Target, the mRNA interferase MazF from Bacillota: MCKREKLINEIDRLSQEKYDGYESDKPLKMLEWYIKKFNLLNDAIKKKNQQIYRGEIYWCDLGENVGCEEVKLRPCVIIQNQKGNENAPTTIVAPITNTEINLPVAVPINRVEDSTITGTIDLGQIRVVSKGRLKGHIGNLKTGERKAVDRAILNSLGLYKYYKDNKDKSEKIRNLSNKVSNLTKLLNEITETLGVTDNSEILNVIKDLKD

Starting nanobody, numbered sequentially along the chain: EVQLVESGGGVVQPGGSLRLSCAASGFIFSEEQMYWYRQAAGIERELIASIILEANAEYVKSVKGRFTISRDNSENTMYLQMNSLRAEDTGLYYCAKKVDPNILTPEERRRGIYYWGQGTLVTVSS

Predicted structure:
Amino acid sequence: MCKREKLINEIDRLSQEKYDGYESDKPLKMLEWYIKKFNLLNDAIKKKNQQIYRGEIYWCDLGENVGCEEVKLRPCVIIQNQKGNENAPTTIVAPITNTEINLPVAVPINRVEDSTITGTIDLGQIRVVSKGRLKGHIGNLKTGERKAVDRAILNSLGLYKYYKDNKDKSEKIRNLSNKVSNLTKLLNEITETLGVTDNSEILNVIKDLKD
Amino acid sequence: EVQLVESGGGVVQPGGSLRLSCAASGFIFSEEQMYWYRQAAGIERELIASIILEANAEYVKSVKGRFTISRDNSENTMYLQMNSLRAEDTGLYYCAKKVDPNILTPEERRRGIYYWGQGTLVTVSS
């Protein structure tokens, strides 16, 4: 029996088994997905240079997967940075689900404009996909939703500390900038009152007054 | 050249039914998400249904349960079966598909640019 025949026989045998915790038709769905994946090989080549943007929402064919991983054709948000989107035949997505998820890694969204799509973005199910899995363009996240997605990604990946450190540094810079502005204003008032144009002359004038 | 031609509109009494068709050409129909929109007088076009795969048909709340979108990829044709029609369903019904995002500017992608058919008129009156 050749290698191909052995594989076909084993697939047939496994597809007839029962798998606790799954729907009874899971093996059939996996076989249908296996067939579809051959077609997706061609789509991956055709779409490798497809231009996509972070924050866009596409129908994405997640197929059949293992355990609690998201499956089926469903809306997904593009979350990969734009240089990655421009330069790679793959991208990074997070699925949108109708299930309520009450966790920091979940972002509820309002209805996407020019579509009927609503639900919750699950940043706990981030994954890389070939651009070949992307089907129809649905729409775009709103600015507030994009910010919430950024925070949820940071939480999902354990990166919140870097966000907090950056925010603290930005606040410190703003405070220092305000102090510099106030001191500059005060120095301008002093030089104007003393009739000098150079800050270095302030002490000279003051010394002359004491002497 | 992308062409979309709607047909099947007409005059029908409330509670009646109509089936709209959209004949498509100039693109690979089976790979495309397709849309039905409608426009009542003095109002902007509104999305009513969309389809990418038959299992993934989507509807706005006002038509869900009454309208059924479907497609026949072998005939390059999309359908809208409209049942339990109401006076507020009166309007011009358009078949649409999105322009390929790859030929659009970022501004055009945010706005959503579509190819449109000419529309088919549905009048629901007693």
């Amino acid at each position: 029996m050749c290698k191909r025949e052995k594989l076909i026989n084993e697939i047939d045998r496994l597809s007839q088994e029962k798998y606790d915790g799954y729907e009874s038709d899971k093996p059939l769905k996996m076989l249908e997905w296996y067939i579809k994946k051959f077609n997706l090989l061609n789509d991956a080549i055709k779409k490798k240079n497809q231009q996509i943007y972070r924050g866009e929402i596409y129908w994405c064919d997640l197929g059949e997967n293992v355990g609690c991983e998201e499956v089926k054709l469903r809306p997904c948000v593009i979350i990969q940075n734009q240089k990655g989107n421009e330069n790679a035949p793959t991208t990074i997505v997070a699925p949108i689900t109708n299930t309520e998820i009450n966790l920091p890694v979940a972002v509820p969204i309002n209805r996407v404009e020019d579509s009927t799509i609503t639900g919750t973005i699950d940043l706990g199910q981030i994954r890389v996909v070939s651009k070949g899995r992307l089907k129809g363009h649905i729409g775009n996240l709103k600015t507030g939703e994009r910010k919430a997605v950024d925070r949820a990604i940071l939480n999902s990946l354990g990166l919140y500390k870097y966000y907090k450190d950056n925010k603290d540094k930005s606040e410190k810079i703003r405070n220092l900038s305000n102090k510099v502005s106030n001191l500059t204003k005060l120095l301008n008032e002093i030089t104007e009152t003393l009739g000098v144009t150079d800050n270095s002359e302030i002490l000279n004038v003051i010394k002359d007054l004491k002497d | 050249e992308v062409q979309l031609v709607e047909s099947g509109g007409g005059v029908v009494q409330p509670g009646g039914s109509l089936r709209l068709s959209c004949a498509a050409s100039g693109f690979i129909f089976s790979e495309e998400q397709m849309y039905w929109y409608r426009q009542a007088a003095g109002i902007e076009r509104e999305l009513i249904a969309s389809i990418i795969l038959e299992a993934n048909a989507e509807y706005v709340k006002s038509v869900k349960g009454r309208f059924t979108i479907s497609r026949d990829n072998s005939e390059n044709t999309m359908y809208l079966q409209m049942n339990s029609l109401r006076a507020e369903d009166t309007g011009l019904y358009y078949c649409a598909k999105k322009v390929d995002p790859n030929i659009l500017t970022p501004e055009e992608r945010r706005r959503g640019i579509y190819y449109w058919g000419q529309g088919t008129l549905v009048t629901v009156s007693s």

All structures and binding effects described here are model predictions, not experimental results.

## Trial 1: Position 52

What happens when the binder's CDR2 takes the mutation Ile52 to Trp?

Prediction: The variant is expected to be a much weaker binder, so the starting design remains the current lead. Ile52 rests against target Trp59, whereas the mutant cannot be placed reliably on the target. The bulky indole probably does not fit the space that isoleucine fills.

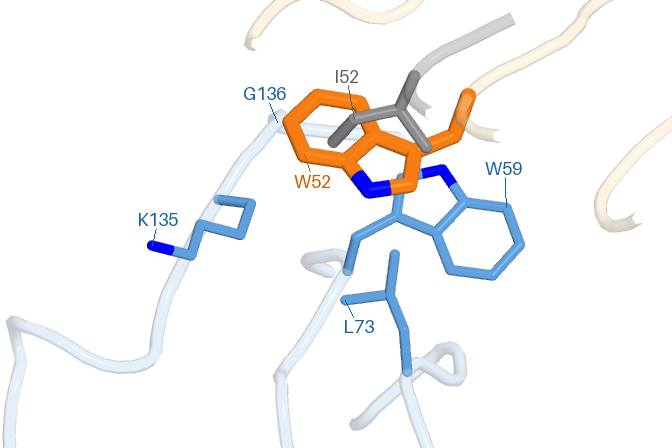
Ile52 to Trp, with the old side chain in gray, the new one in orange, and target Trp59, Leu73, Lys135 and Gly136 in blue. Throughout, dashed lines are the polar contacts of just the one model drawn; the text counts only contacts that most of the models share.

## Trial 2: Position 106

How does Pro106 to Arg, in the binder's CDR3, affect binding?

Prediction: Predicted affinity is higher, and this variant becomes the current lead. Both proline and arginine lie against target Tyr53, so no new partner explains the gain. Arginine's long chain and flat, charged tip may suit the aromatic ring better, or losing proline may relax the loop.

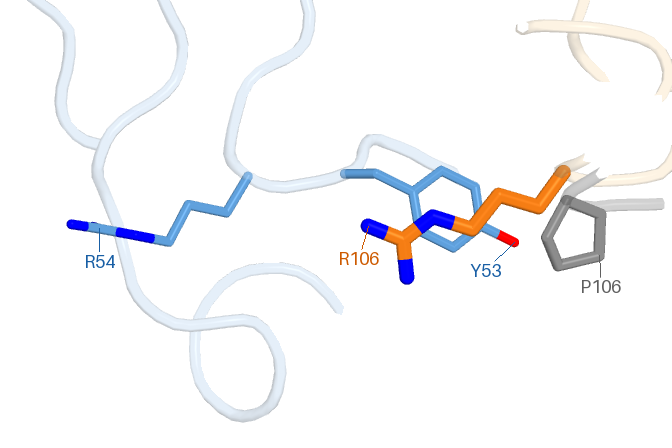
Pro106 to Arg, beside target Tyr53 and Arg54.

## Trial 3: Position 52

What is the effect of Ile52 to Leu in the binder's CDR2?

Prediction: The mutation is predicted to weaken binding, and Ile52 stays. Leucine still meets target Trp59 and matches isoleucine in size and hydrophobic character. The two branch at different points, which suggests that this spot is sensitive to shape.

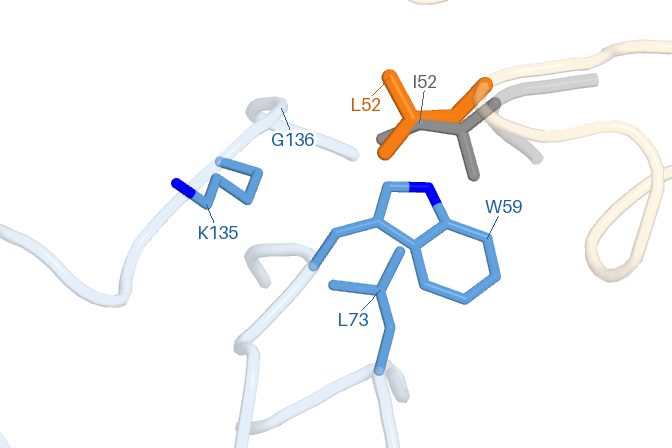
Ile52 to Leu, with target Trp59, Leu73, Lys135 and Gly136.

## Trial 4: Positions 52 and 58

How does the binder fare with both Ile52 to Leu and Glu58 to Tyr in CDR2?

Prediction: It underperforms the current lead by a wide margin in silico and is set aside. In the lead, Ile52 contacts target Trp59, and Glu58 lies along target Thr116 and Ile117. The double mutant has no dependable modelled position. Leucine alone costs less, so tyrosine appears to add to the damage, perhaps by crowding the target loop.

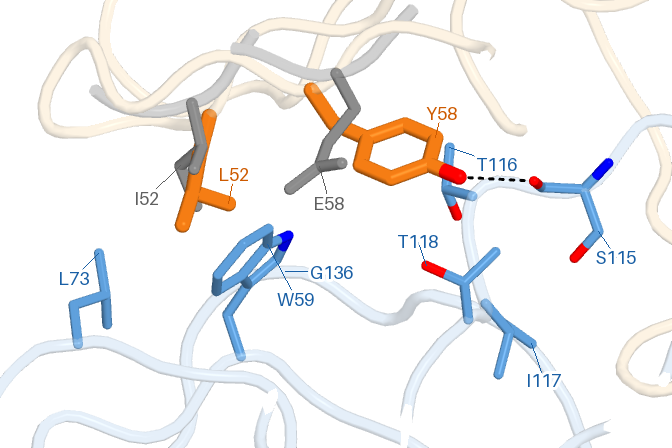
Ile52 to Leu and Glu58 to Tyr, with target residues including Trp59, Leu73, Thr116 and Ile117.

## Trial 5: Position 58

What does Glu58 to Thr do in the binder's CDR2?

Prediction: Predicted affinity is about the same, so Glu58 is retained. Glutamate's packing against target Thr116 and Ile117 gives way to a hydrogen bond between threonine and target Thr116. One interaction may roughly repay the other, and the negative charge seems dispensable.

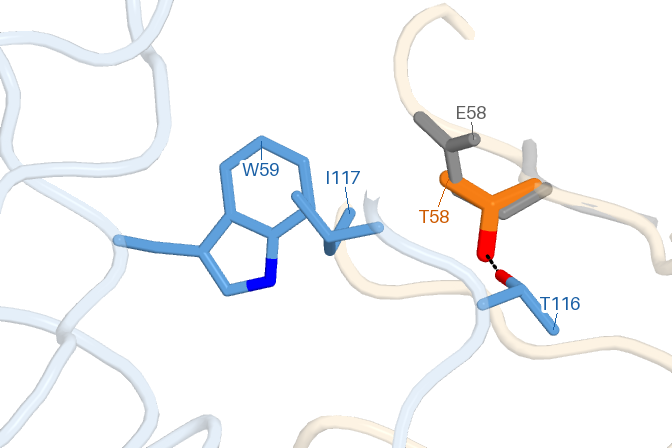
Glu58 to Thr, with target Trp59, Thr116 and Ile117.

## Trial 6: Positions 111 and 114

What follows from pairing Arg111 to His with Tyr114 to His in the binder's CDR3?

Prediction: The pair is expected to make little difference and is not kept. Binder Arg111 grazes target Asp114, while His111 has no lasting contact. Binder Tyr114 hydrogen-bonds to the backbone of that same aspartate, which His114 only brushes. Elsewhere, binder Tyr37 gains a hydrogen bond to target Asp114, and binder Glu58 loses contact with target Ile117. The gain and losses may offset each other.

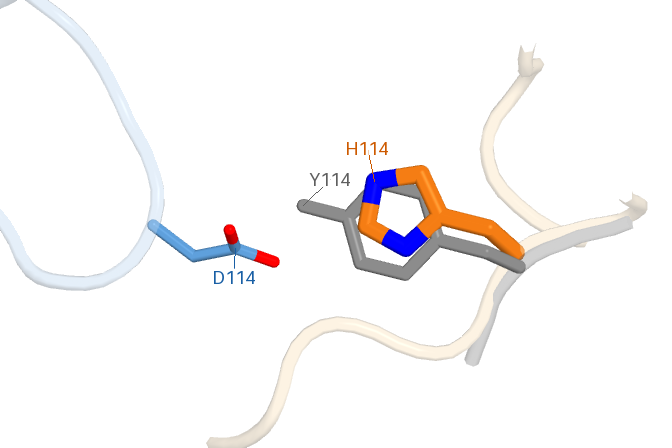
Tyr114 to His, near target Asp114.

## Trial 7: Position 111

How does Arg111 to Asn in the binder's CDR3 compare with the current lead?

Prediction: The two perform about equally in silico, and the lead is unchanged. Asparagine, like arginine, makes only glancing contact with target Asp114. Arginine's positive charge apparently contributes little, despite the acidic neighbour.

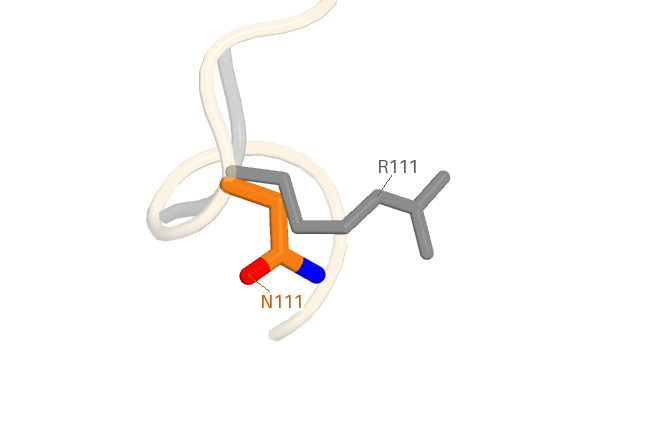
Arg111 to Asn, with no target residue close enough to be drawn.

## Trial 8: Position 111

What if the binder loses this CDR3 side chain altogether, through Arg111 to Gly?

Prediction: Modelled binding is essentially unchanged, and Arg111 remains. Even glycine keeps the faint contact with target Asp114, which suggests that the side chain here bears little of the interface.

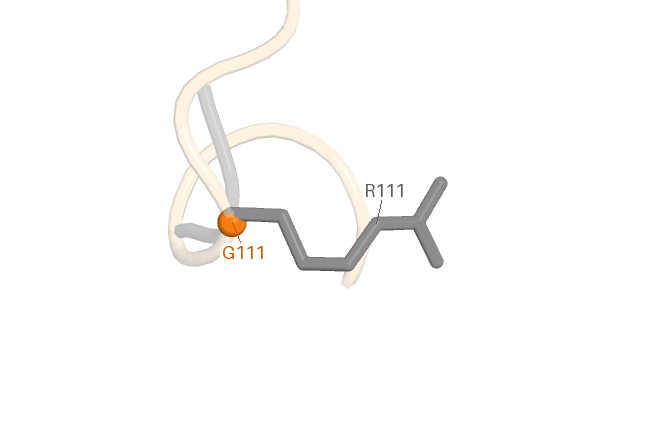
Arg111 to Gly, with no target residue near enough to show.

## Trial 9: Position 109

How does the binder respond to Arg109 to Gly in CDR3?

Prediction: Predicted affinity is far lower, and the mutation is dropped. Arg109 forms a salt bridge with target Glu56, leans on target Tyr53, and hydrogen-bonds to target Tyr58 and the backbone of target Gln51. With glycine, no convincing complex emerges, most likely because there is no side chain to sustain this network.

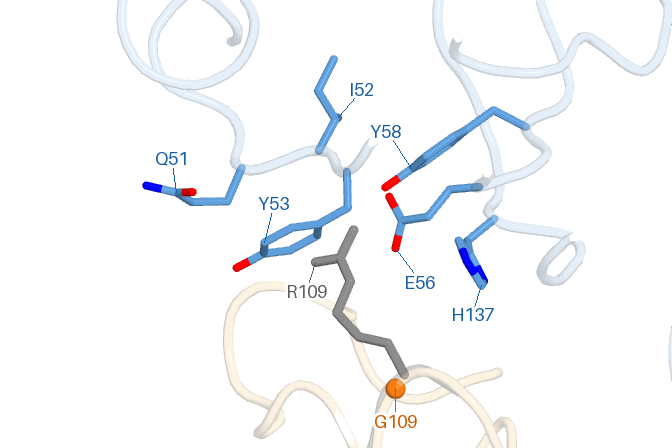
Arg109 to Gly, with target residues including Gln51, Tyr53, Glu56 and Tyr58.

## Trial 10: Position 109

What does Arg109 to Val do at the same binder position?

Prediction: It is expected to hurt binding greatly, so Arg109 stays. The variant's placement on the target is uncertain. Valine offers a hydrophobic surface, but it is short and uncharged, and its side chain cannot replace arginine's bonds to target Gln51, Glu56 and Tyr58. The site probably needs both reach and polar chemistry.

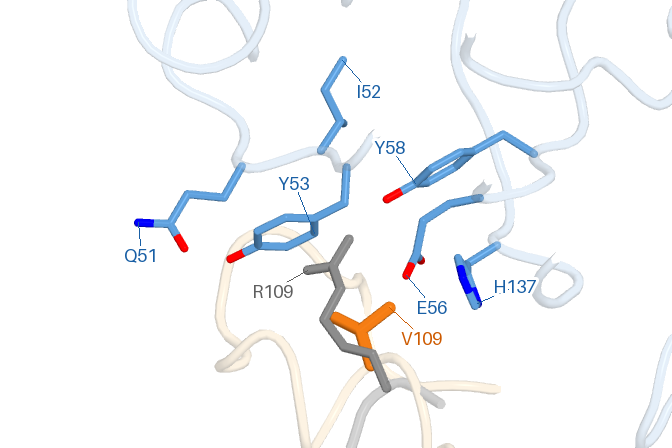
Arg109 to Val, with target residues including Gln51, Tyr53, Glu56 and Tyr58.

## Trial 11: Position 111

What is the effect of Arg111 to Pro in the binder's CDR3?

Prediction: The variant is expected to bind about as well as the current lead and does not replace it. Proline settles against target Asp114, which arginine only skims. Binder Arg110 also gains contact with target Asn140, but binder Asn56 loses its hydrogen bond to the backbone of target Leu73. The contacts seem to shift without a net benefit.

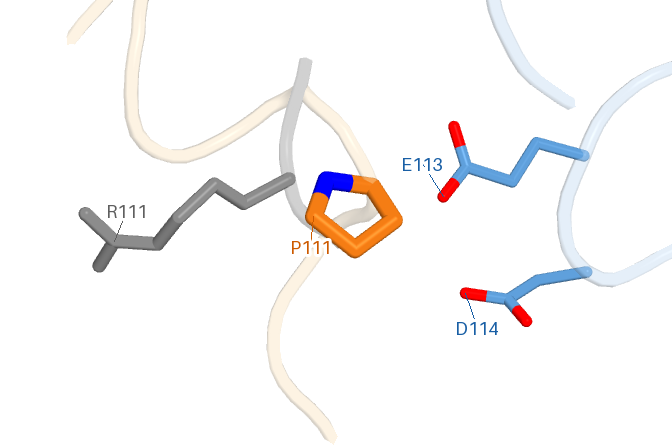
Arg111 to Pro, beside target Glu113 and Asp114.

## Trial 12: Positions 109 and 111

How do Arg109 to Lys and Arg111 to Tyr act together in the binder's CDR3?

Prediction: They are predicted to weaken binding sharply, and neither is carried forward. The lead has Arg109's network with target Gln51, Tyr53, Glu56 and Tyr58, plus Arg111's slight touch on target Asp114. The variant yields no reliable bound structure. Lysine is the likelier cause, since it keeps the charge but lacks arginine's flat array of hydrogen-bond donors, and position 111 tolerates other changes. Neither mutation is tested alone, however.

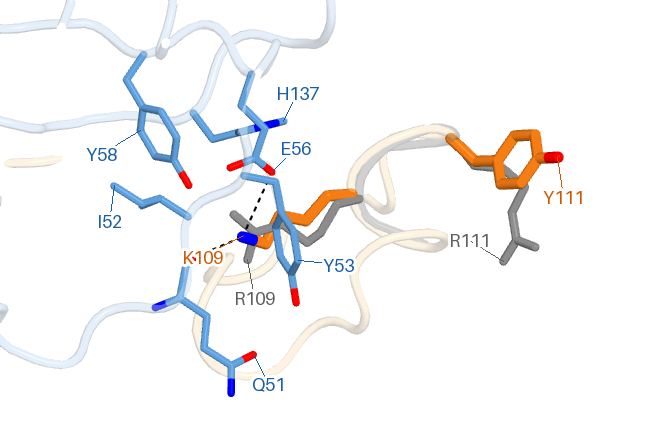
Arg109 to Lys and Arg111 to Tyr, with target residues including Gln51, Tyr53, Glu56 and Tyr58.

## Trial 13: Positions 56 and 98

What happens when the binder combines Asn56 to Leu in CDR2 with Lys98 to Ile in CDR3?

Prediction: The result is expected to be a far weaker binder, and the current lead stands. Asn56 touches target Trp59 and hydrogen-bonds to the backbone of target Leu73, while Lys98 bonds to the backbone at target His137 and Ile138. The mutant cannot be positioned with confidence. Hydrocarbon side chains cannot make those bonds, a plausible reason for the loss, though each mutation's share is unknown.

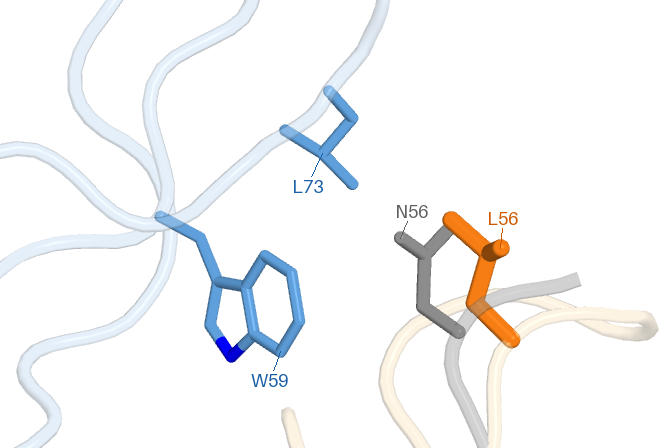
Asn56 to Leu, with the variant laid onto the earlier design's pose beside target Trp59 and Leu73.

## Trial 14: Position 33

How does Gln33 to Val in the binder's CDR1 affect binding?

Prediction: It is expected to help, and the variant becomes the current lead. Glutamine hydrogen-bonds to target Trp59, whereas valine sits against target Gly136. Binder Lys98 also loses its bond to the backbone of target His137. A compact nonpolar group may fit here well enough to outweigh the lost bonds, although the contacts alone do not establish why.

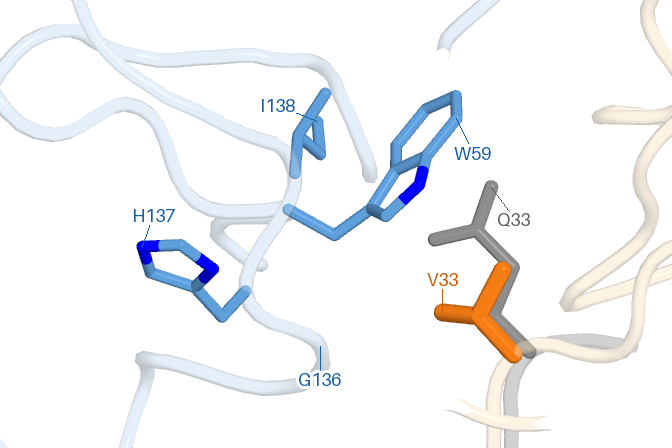
Gln33 to Val, with target Trp59, Gly136, His137 and Ile138.

## Trial 15: Positions 102 and 103

What comes of Asn102 to Gln together with Ile103 to Gly in the binder's CDR3?

Prediction: The variant outperforms the current lead in silico and takes its place. Gln102 keeps asparagine's hydrogen bond to the backbone of target Gln51 and adds packing against target Gln50 and Gln51. Neither residue at binder position 103 makes a persistent contact, and binder Glu58 stops resting on target Thr116. Glutamine's extra length or glycine's flexibility could be responsible, and this trial cannot separate them.

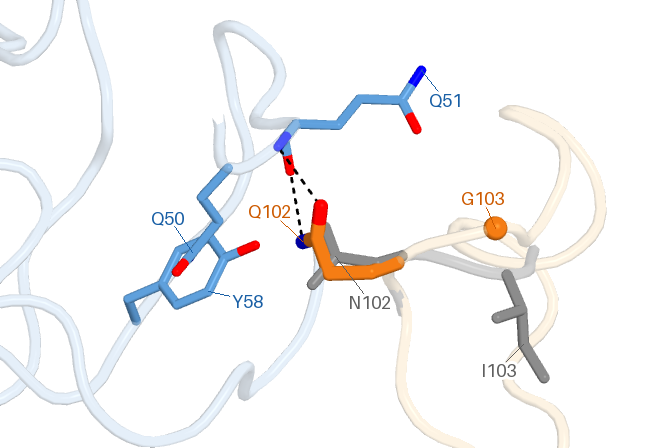
Asn102 to Gln and Ile103 to Gly, with target Gln50, Gln51 and Tyr58.

## Trial 16: Position 102

With Gly103 in place, what does Gln102 to Thr do in the binder's CDR3?

Prediction: Predicted affinity is lower, so Gln102 is kept. Threonine only brushes target Gln51, giving up glutamine's hydrogen bond and its packing against target Gln50 and Gln51. The backbone of binder Gly103 gains a hydrogen bond to target Gln51, and binder Glu58 regains contact with target Thr116, but these apparently do not compensate. Reach seems to matter at position 102.

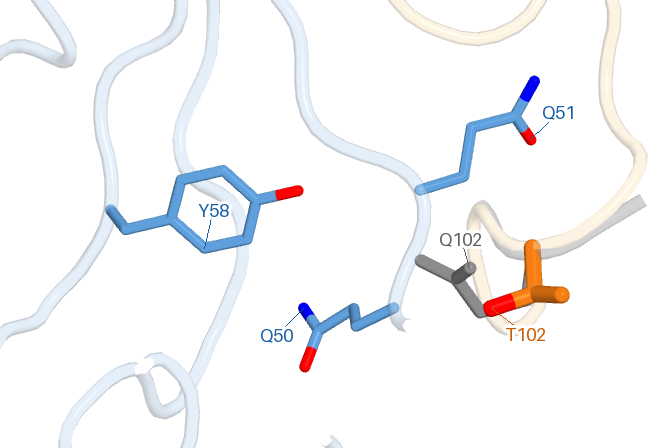
Gln102 to Thr, with target Gln50, Gln51 and Tyr58.

## The resulting design

The best design in the series is: EVQLVESGGGVVQPGGSLRLSCAASGFIFSEEVMYWYRQAAGIERELIASIILEANAEYVKSVKGRFTISRDNSENTMYLQMNSLRAEDTGLYYCAKKVDPQGLTREERRRGIYYWGQGTLVTVSS

It carries Gln33 to Val, Asn102 to Gln, Ile103 to Gly and Pro106 to Arg. Its predicted affinity is far higher than that of the starting design, and its interface is modelled with moderate confidence.

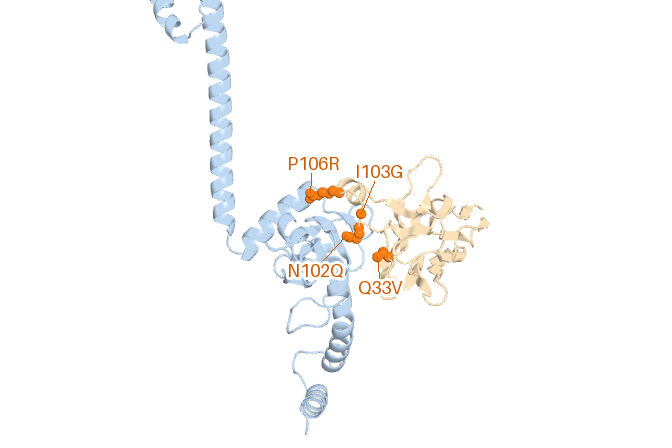
The whole final complex, with the target in pale blue, the binder in pale orange, and side chains that differ from the start as orange spheres.

## What this target wants

The predictions favor arginine at binder position 109, where it links target Gln51, Tyr53, Glu56 and Tyr58. Nearby, they prefer arginine to proline at 106, against target Tyr53. At 102 they favor a long, polar glutamine that reaches target Gln50 and Gln51, tested only with glycine at 103.

Around target Trp59 and Leu73, they favor the hydrophobic shape of isoleucine at binder position 52, with a compact valine at 33. They also support keeping binder Asn56 and Lys98 as hydrogen-bond partners for the target backbone, though these are changed only as a pair. Binder position 58 accepts glutamate or threonine, and 111 tolerates varied side chains without gain.

The changes to avoid in the binder, according to the predictions, are glycine or valine at 109, leucine or tryptophan at 52, and threonine at 102. The same holds for the combinations of Leu52 with Tyr58, Lys109 with Tyr111, and Leu56 with Ile98.